# Shaping a minibinder against a UBA domain

The starting design is a helical minibinder of 94 residues that rests its first and third helices against a UBA domain-containing protein from Actinomycetota. Every structure and outcome described here is computed, and none has been measured in an experiment.

Target sequence: MSTANLQTGPDLELEMVERWRAESLVRAGYDHESAAVLAASHEVDLHLATHLLEAGCSIDLALQILL

Starting design: SKEEFEAFKKLVKELINFKKKQAKKKVSKVKGMDKKLKAAVKKGFKIFDETMKKVNKVKEGEEEKLKEGLKELVEGFAIIVNGIKEFKAEAANN

In silico complex, binder last:
């Protein structure tokens, strides 16, 4: 067990949420880099991002719409 | 199918509302807007409103009009964002 990390509380929670969001977006079909950018944009609803790919939009167009 | 059309139409309307909210937030953070920026903001929000009106009238079989709505949405948002960037760049030089 290692407790060398200094990050606690809200900062750790934010990173976990962003990681979960990015992983969800990768599962929906976004490449890792695009997913990371979208995940960091907290106002972006993952449902909207996912639905855009399901509707046949390219990743590039989805980023233009959502960012 | 009819279900796919209605889902896509709903998505486009949700995206318009999302970008309107995003734009309002960005505009609210700008202090001391000049006439040029105020005009760009007005033009952008007019595009959002007119796009919503057009999207509401789209019928099954006219899916290309929904795609046109997405392009108009991107354009309307870009007008506002570029206006803000230009305003901030000018303010930084003065």
């Amino acid at each position: 067990m290692s407790t060398a990390n200094l990050q606690t509380g809200p900062d750790l929670e934010l990173e976990m949420v962003e990681r979960w969001r990015a992983e969800s977006l990768v599962r929906a079909g976004y490449d890792h880099e695009s997913a990371a950018v979208l995940a960091a944009s907290h106002e972006v609803d993952l449902h909207l991002a996912t639905h855009l790919l399901e509707a046949g939009c390219s990743i590039d167009l989805a980023l233009q719409i959502l960012l | 199918s009819k279900e796919e059309f209605e889902a896509f139409k709903k998505l486009v309307k949700e995206l318009i509302n999302f970008k309107k909210k995003q734009a309002k937030k960005k505009v609210s953070k700008v202090k001391g807007m000049d006439k040029k920026l105020k005009a760009a903001v007005k033009k952008g929000f007019k595009i959002f409103d007119e796009t919503m009106k057009k999207v509401n009238k789209v019928k099954e079989g006219e899916e290309e009009k929904l795609k046109e709505g997405l392009k108009e949405l991107v354009e309307g948002f870009a007008i506002i964002v570029n206006g803000i960037k230009e305003f901030k760049a000018e303010a930084a030089n003065n």

Along the binder's helix 1, F8 lies on target A55, and L11, E14 and L15 gather around target L48. Binder F18 meets target E43, V44, L48 and L66. Binder K19 hydrogen-bonds to the backbone of target I65 and L67, and binder Q22 to target E43. From helix 3, binder L70 and V74 lean on target I65.

Each trial makes one substitution in the parent, the best design so far, and is compared with it.

## A7M

What happens when A7, in the binder's helix 1, becomes methionine?

The variant is about as likely to bind as the parent, by the model. Neither alanine nor the longer methionine makes lasting contact with the target, so the added nonpolar surface seems to go unused. The parent keeps A7.

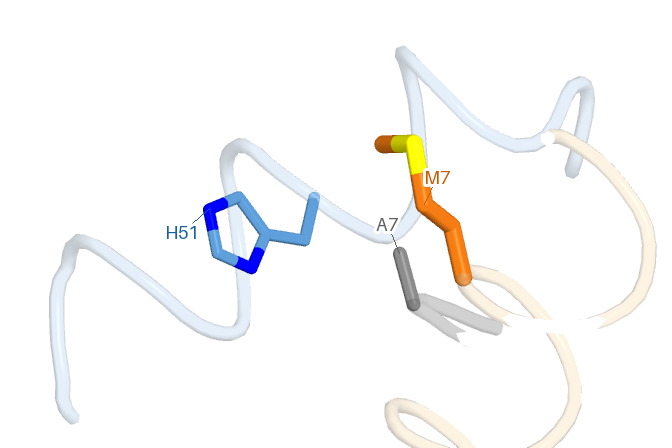
Binder A7M near target H51, with the old side chain in gray, the new one in orange and target residues in blue. Only one of the repeated predictions is pictured each time, with dashes for its possible hydrogen bonds; the text counts only contacts that most of the models share.

## L11R

How does the design fare with arginine in place of L11, in helix 1?

By the score, it is far inferior. The leucine lies against target L48, H51 and L52, whereas the arginine variant cannot be placed reliably on the target. A charged group is probably costly to bury on this largely nonpolar stretch of helix. L11 stays.

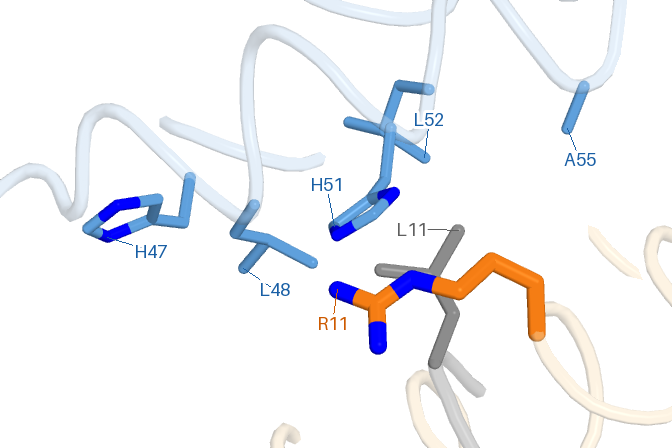
Binder L11R with target H47, L48, H51, L52 and A55.

## A7N

What does asparagine do at the binder's position 7?

It leaves the score essentially level. The asparagine grazes target H51, where alanine has no lasting contact, but so light a touch appears to count for little. This position tolerates both polar and nonpolar replacements, and A7 remains.

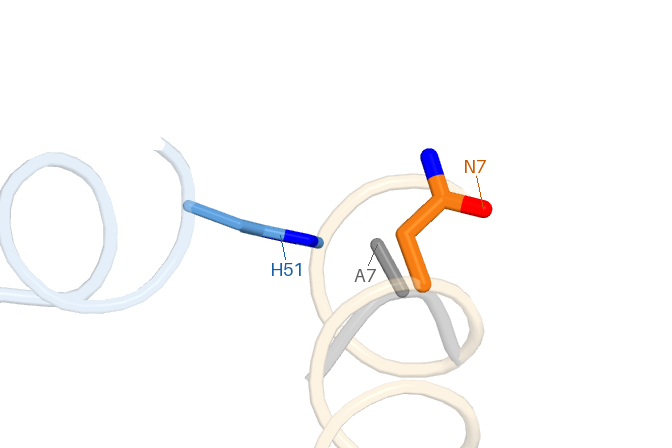
Binder A7N beside target H51.

## F18R

What follows from exchanging F18, farther along helix 1, for arginine?

The model makes this variant less likely to bind. The phenyl ring covers target V44, L48 and L66 and reaches E43; with arginine, the binder's placement becomes uncertain. A positive charge might seem to suit the target's glutamate, but it presumably cannot replace a ring among these nonpolar neighbors. The substitution is dropped.

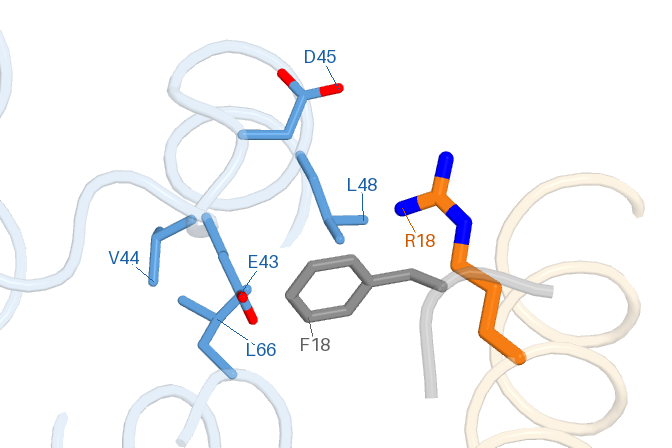
Binder F18R with target E43, V44, D45, L48 and L66.

## F18G

How does glycine compare with the binder's F18?

It is inferior by the score, and the complex has no dependable arrangement. Glycine removes the side chain that covers target V44, L48 and L66, and it also tends to destabilize helices. Either effect could contribute. The parent is unchanged.

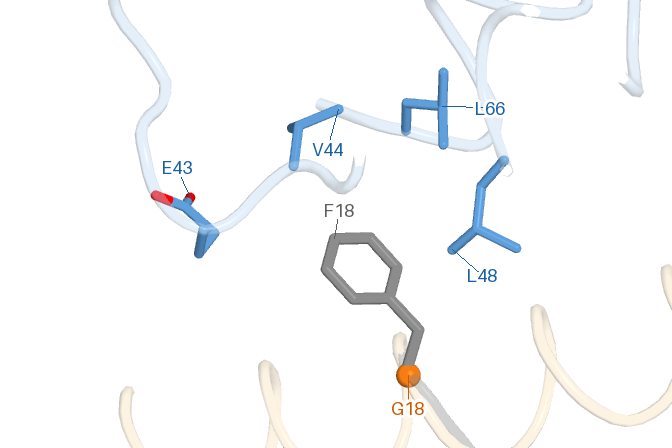
Binder F18G, laid onto the earlier design's pose, with target E43, V44, L48 and L66.

## F18D

What is the effect of aspartate at the binder's position 18?

This design is far less likely to bind, by the model. The ring's contacts give way to an uncertain placement. Aspartate would leave the nonpolar patch poorly covered and bring a negative charge near target E43, which may explain why it fares worse than arginine or glycine. F18 is retained.

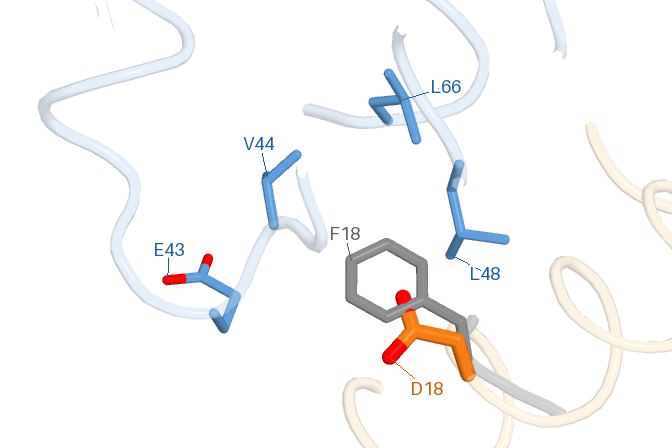
Binder F18D, laid onto the earlier design's pose, with target E43, V44, L48 and L66.

## Q22W

What happens when Q22, in helix 1, becomes tryptophan?

The score puts the variant far below the parent. Glutamine rests against target E43 and hydrogen-bonds to it, while the tryptophan variant finds no convincing position on the target. A broad, rigid ring may fit badly at a site occupied by a slender, flexible polar chain. Q22 stays.

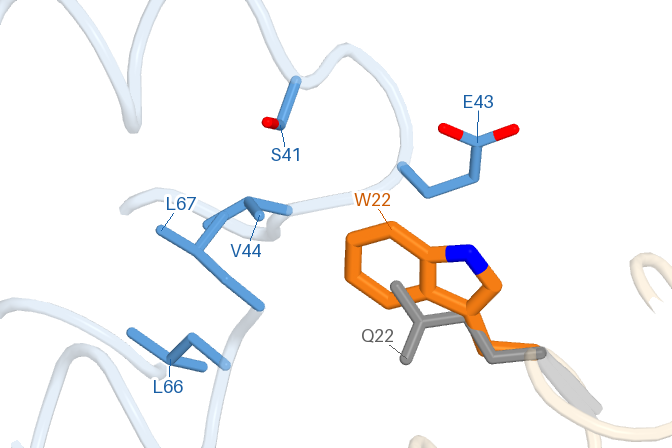
Binder Q22W with target S41, E43, V44, L66 and L67.

## F8Y

What comes of replacing F8, early in helix 1, with tyrosine?

Binding becomes less likely, by the model. Phenylalanine sits on target A55, and with tyrosine the arrangement of the complex is in doubt. The added hydroxyl may lack room or a hydrogen-bonding partner, though the contacts do not settle this. The parent keeps F8.

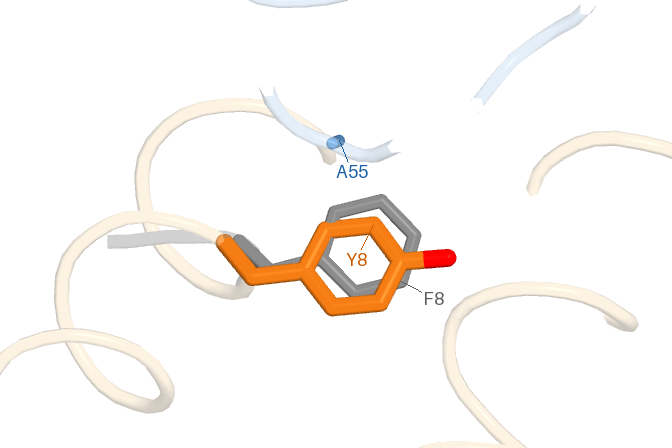
Binder F8Y next to target A55.

## L15A

How does the design respond when L15, in helix 1, becomes alanine?

It is far superior by the score. Leucine presses on target L48, L52 and I65, while alanine only brushes L48 and I65. Elsewhere, binder Q22 gains a hydrogen bond to the backbone of target L66, and binder E14 loses touch with target L48.

These shifts suggest that the smaller side chain lets the helix settle differently. A residue can touch the target extensively and still be too large for the best fit. The L15A design becomes the parent.

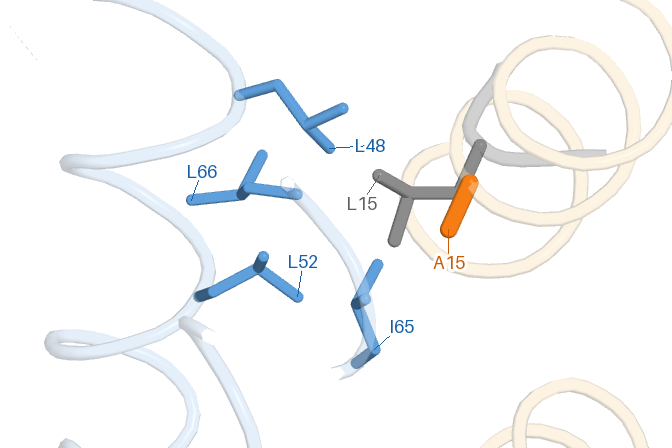
Binder L15A with target L48, L52, I65 and L66.

## F18W

What does tryptophan do in place of the binder's F18?

By the model, the variant is more likely to bind than its L15A parent. Tryptophan keeps the packing against target E43, V44 and L48 and adds hydrogen bonding to the backbone of target I65 and L66.

The indole offers an aromatic face, which arginine, glycine and aspartate all lack, together with an NH donor that phenylalanine lacks. That combination plausibly suits a nonpolar patch bordered by backbone carbonyls. The parent is now L15A/F18W.

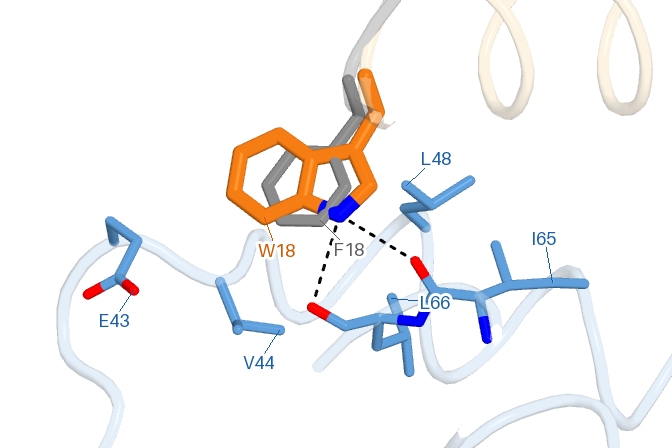
Binder F18W with target E43, V44, L48, I65 and L66.

## L70Y

How does tyrosine fare in place of L70, in the binder's helix 3?

The result is far inferior by the score. Leucine rests on target I65, but the tyrosine variant has no trustworthy placement. The larger ring and its polar tip may be hard to accommodate between the two proteins. L70 remains.

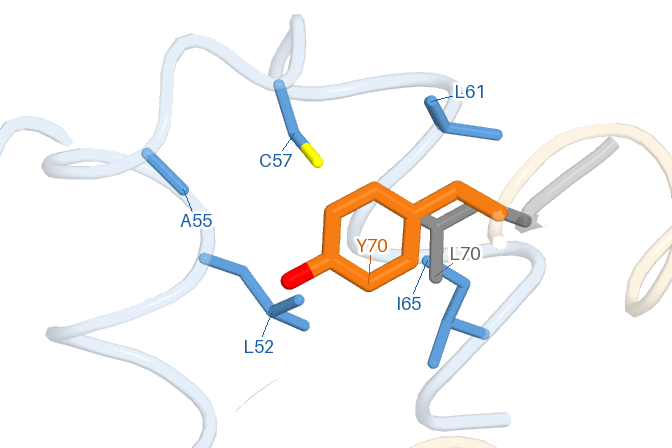
Binder L70Y with target L52, A55, C57, L61 and I65.

## K67W

What happens when K67, also in the binder's helix 3, becomes tryptophan?

The design is more likely to bind, by the model. Lysine makes no lasting contact, whereas tryptophan lies across target A55, G56, C57 and L61, where one helix ends and a loop leads into the next. The small residues there probably leave room for a flat ring, which extends the nonpolar interface. The substitution is carried forward, making the parent L15A/F18W/K67W.

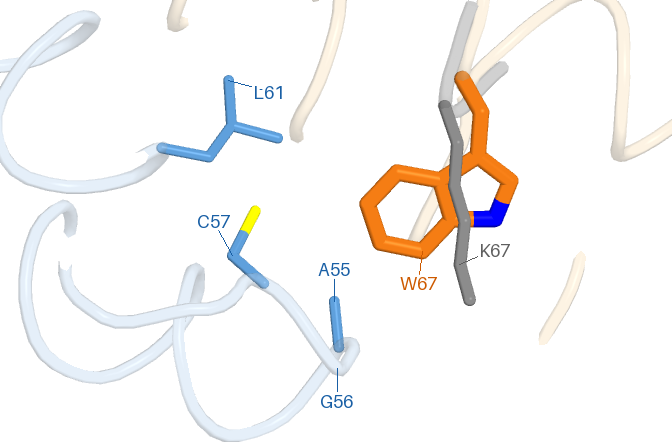
Binder K67W with target A55, G56, C57 and L61.

## K88L

What is the effect of leucine in place of K88, late in helix 3?

The score is about the same as the parent's. This position is remote from the target, and neither residue engages it. A nonpolar side chain seems to add nothing without a surface to cover, and K88 stays.

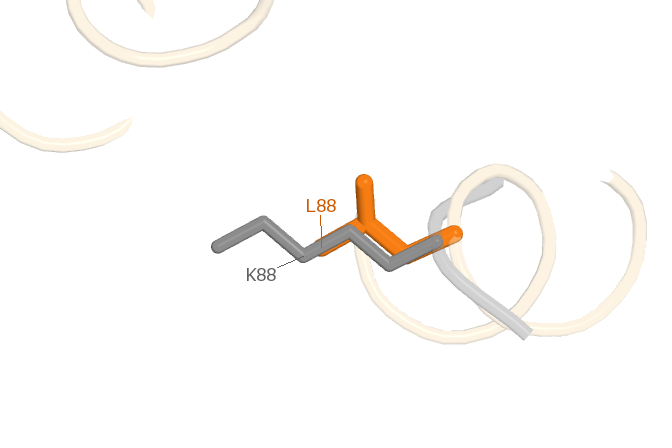
Binder K88L, with no target residue close enough to be drawn.

## E50K

What follows from changing E50, in the binder's helix 2, to lysine?

By the model, binding is about as likely as before. Neither glutamate nor lysine reaches the target, so the charge reversal is apparently too distant to matter. The parent keeps E50.

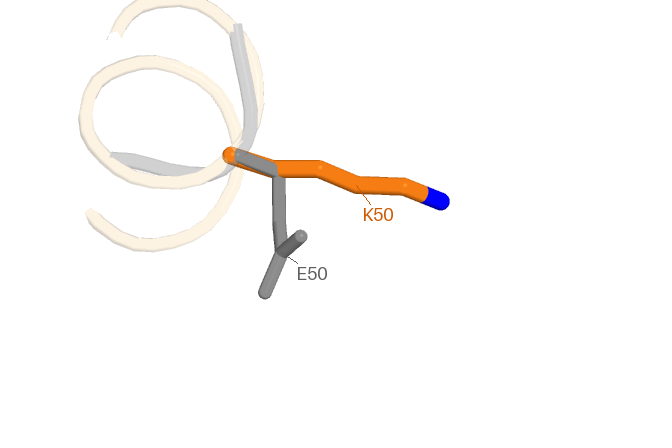
Binder E50K, with no target residue close enough to be drawn.

## Q22R

How does arginine compare with the binder's Q22?

The two are roughly tied by the score. Glutamine hydrogen-bonds to the backbone of target L66, and arginine to that of target L67, the last residue of the chain. Unlike tryptophan, both are flexible polar donors, and one backbone bond appears to serve as well as the other. Q22 is retained.

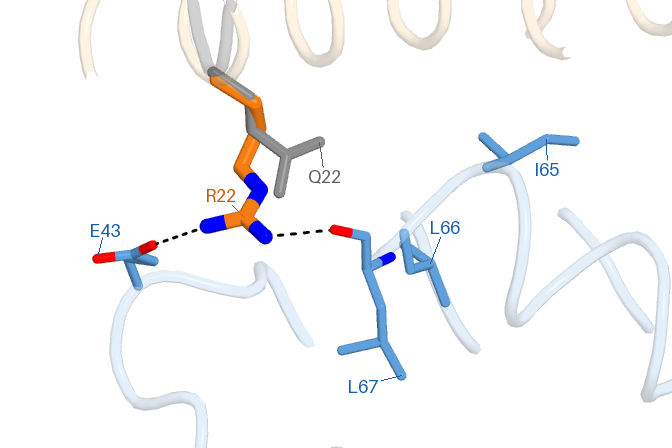
Binder Q22R with target E43, I65, L66 and L67.

## L70Y with W67 present

What does tyrosine do at the binder's position 70 now that the parent carries K67W?

The variant is far less likely to bind, by the model. This time it has a defined position, with tyrosine against target L52, C57, L61 and I65, where leucine rests on I65. The wider contact does not explain the decline, although crowding or a buried hydroxyl would fit the results in both parents. L70 stays.

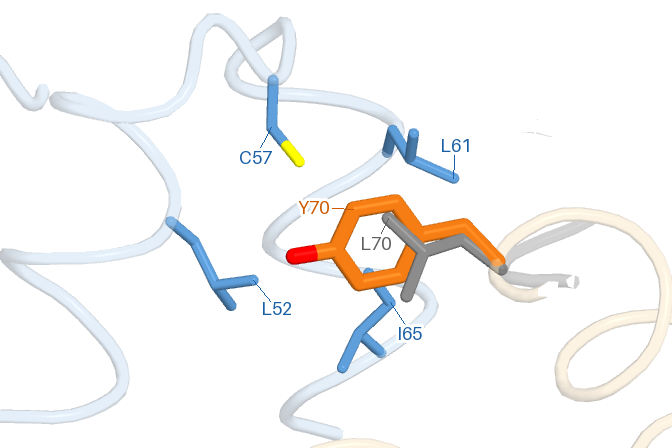
Binder L70Y with target L52, C57, L61 and I65.

## The resulting design

The best design overall is L15A/F18W/K67W. It is far superior to the start by the score, and its interface is predicted with confidence.

Final sequence: SKEEFEAFKKLVKEAINWKKKQAKKKVSKVKGMDKKLKAAVKKGFKIFDETMKKVNKVKEGEEEKLWEGLKELVEGFAIIVNGIKEFKAEAANN

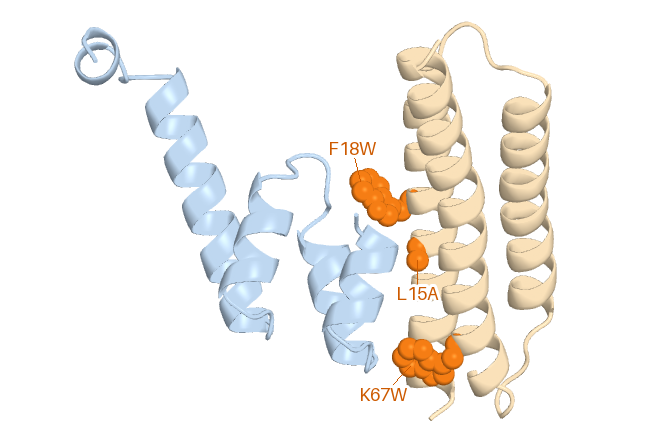
The whole final complex, with the target in pale blue, the binder in pale orange and the side chains that differ from the start as orange spheres.

## What this target wants from a binder

The predictions favor nonpolar side chains sized to their sites. On the binder's helix 1, that means phenylalanine at 8 against target A55, leucine at 11 against target H51 and L52, and a small alanine at 15. Position 18 does best with tryptophan, which covers target E43, V44, L48 and L66 and also hydrogen-bonds to the backbone. On helix 3, the favored residues are tryptophan at 67, over target A55, G56, C57 and L61, and leucine at 70, on target I65.

Flexible donors appear to suit the target's C-terminal backbone, with glutamine or arginine serving at binder position 22. Binder K19 bonds to the backbone of target Q64 and I65, and binder V74 rests on target Q64, though neither was varied.

The predictions argue against arginine at binder position 11, charge or glycine at 18, leucine's bulk at 15, tryptophan at 22, and tyrosine at 8 or 70. The substitutions tried at binder positions 7, 50 and 88, which have little or no contact with the target, make no appreciable difference to predicted binding.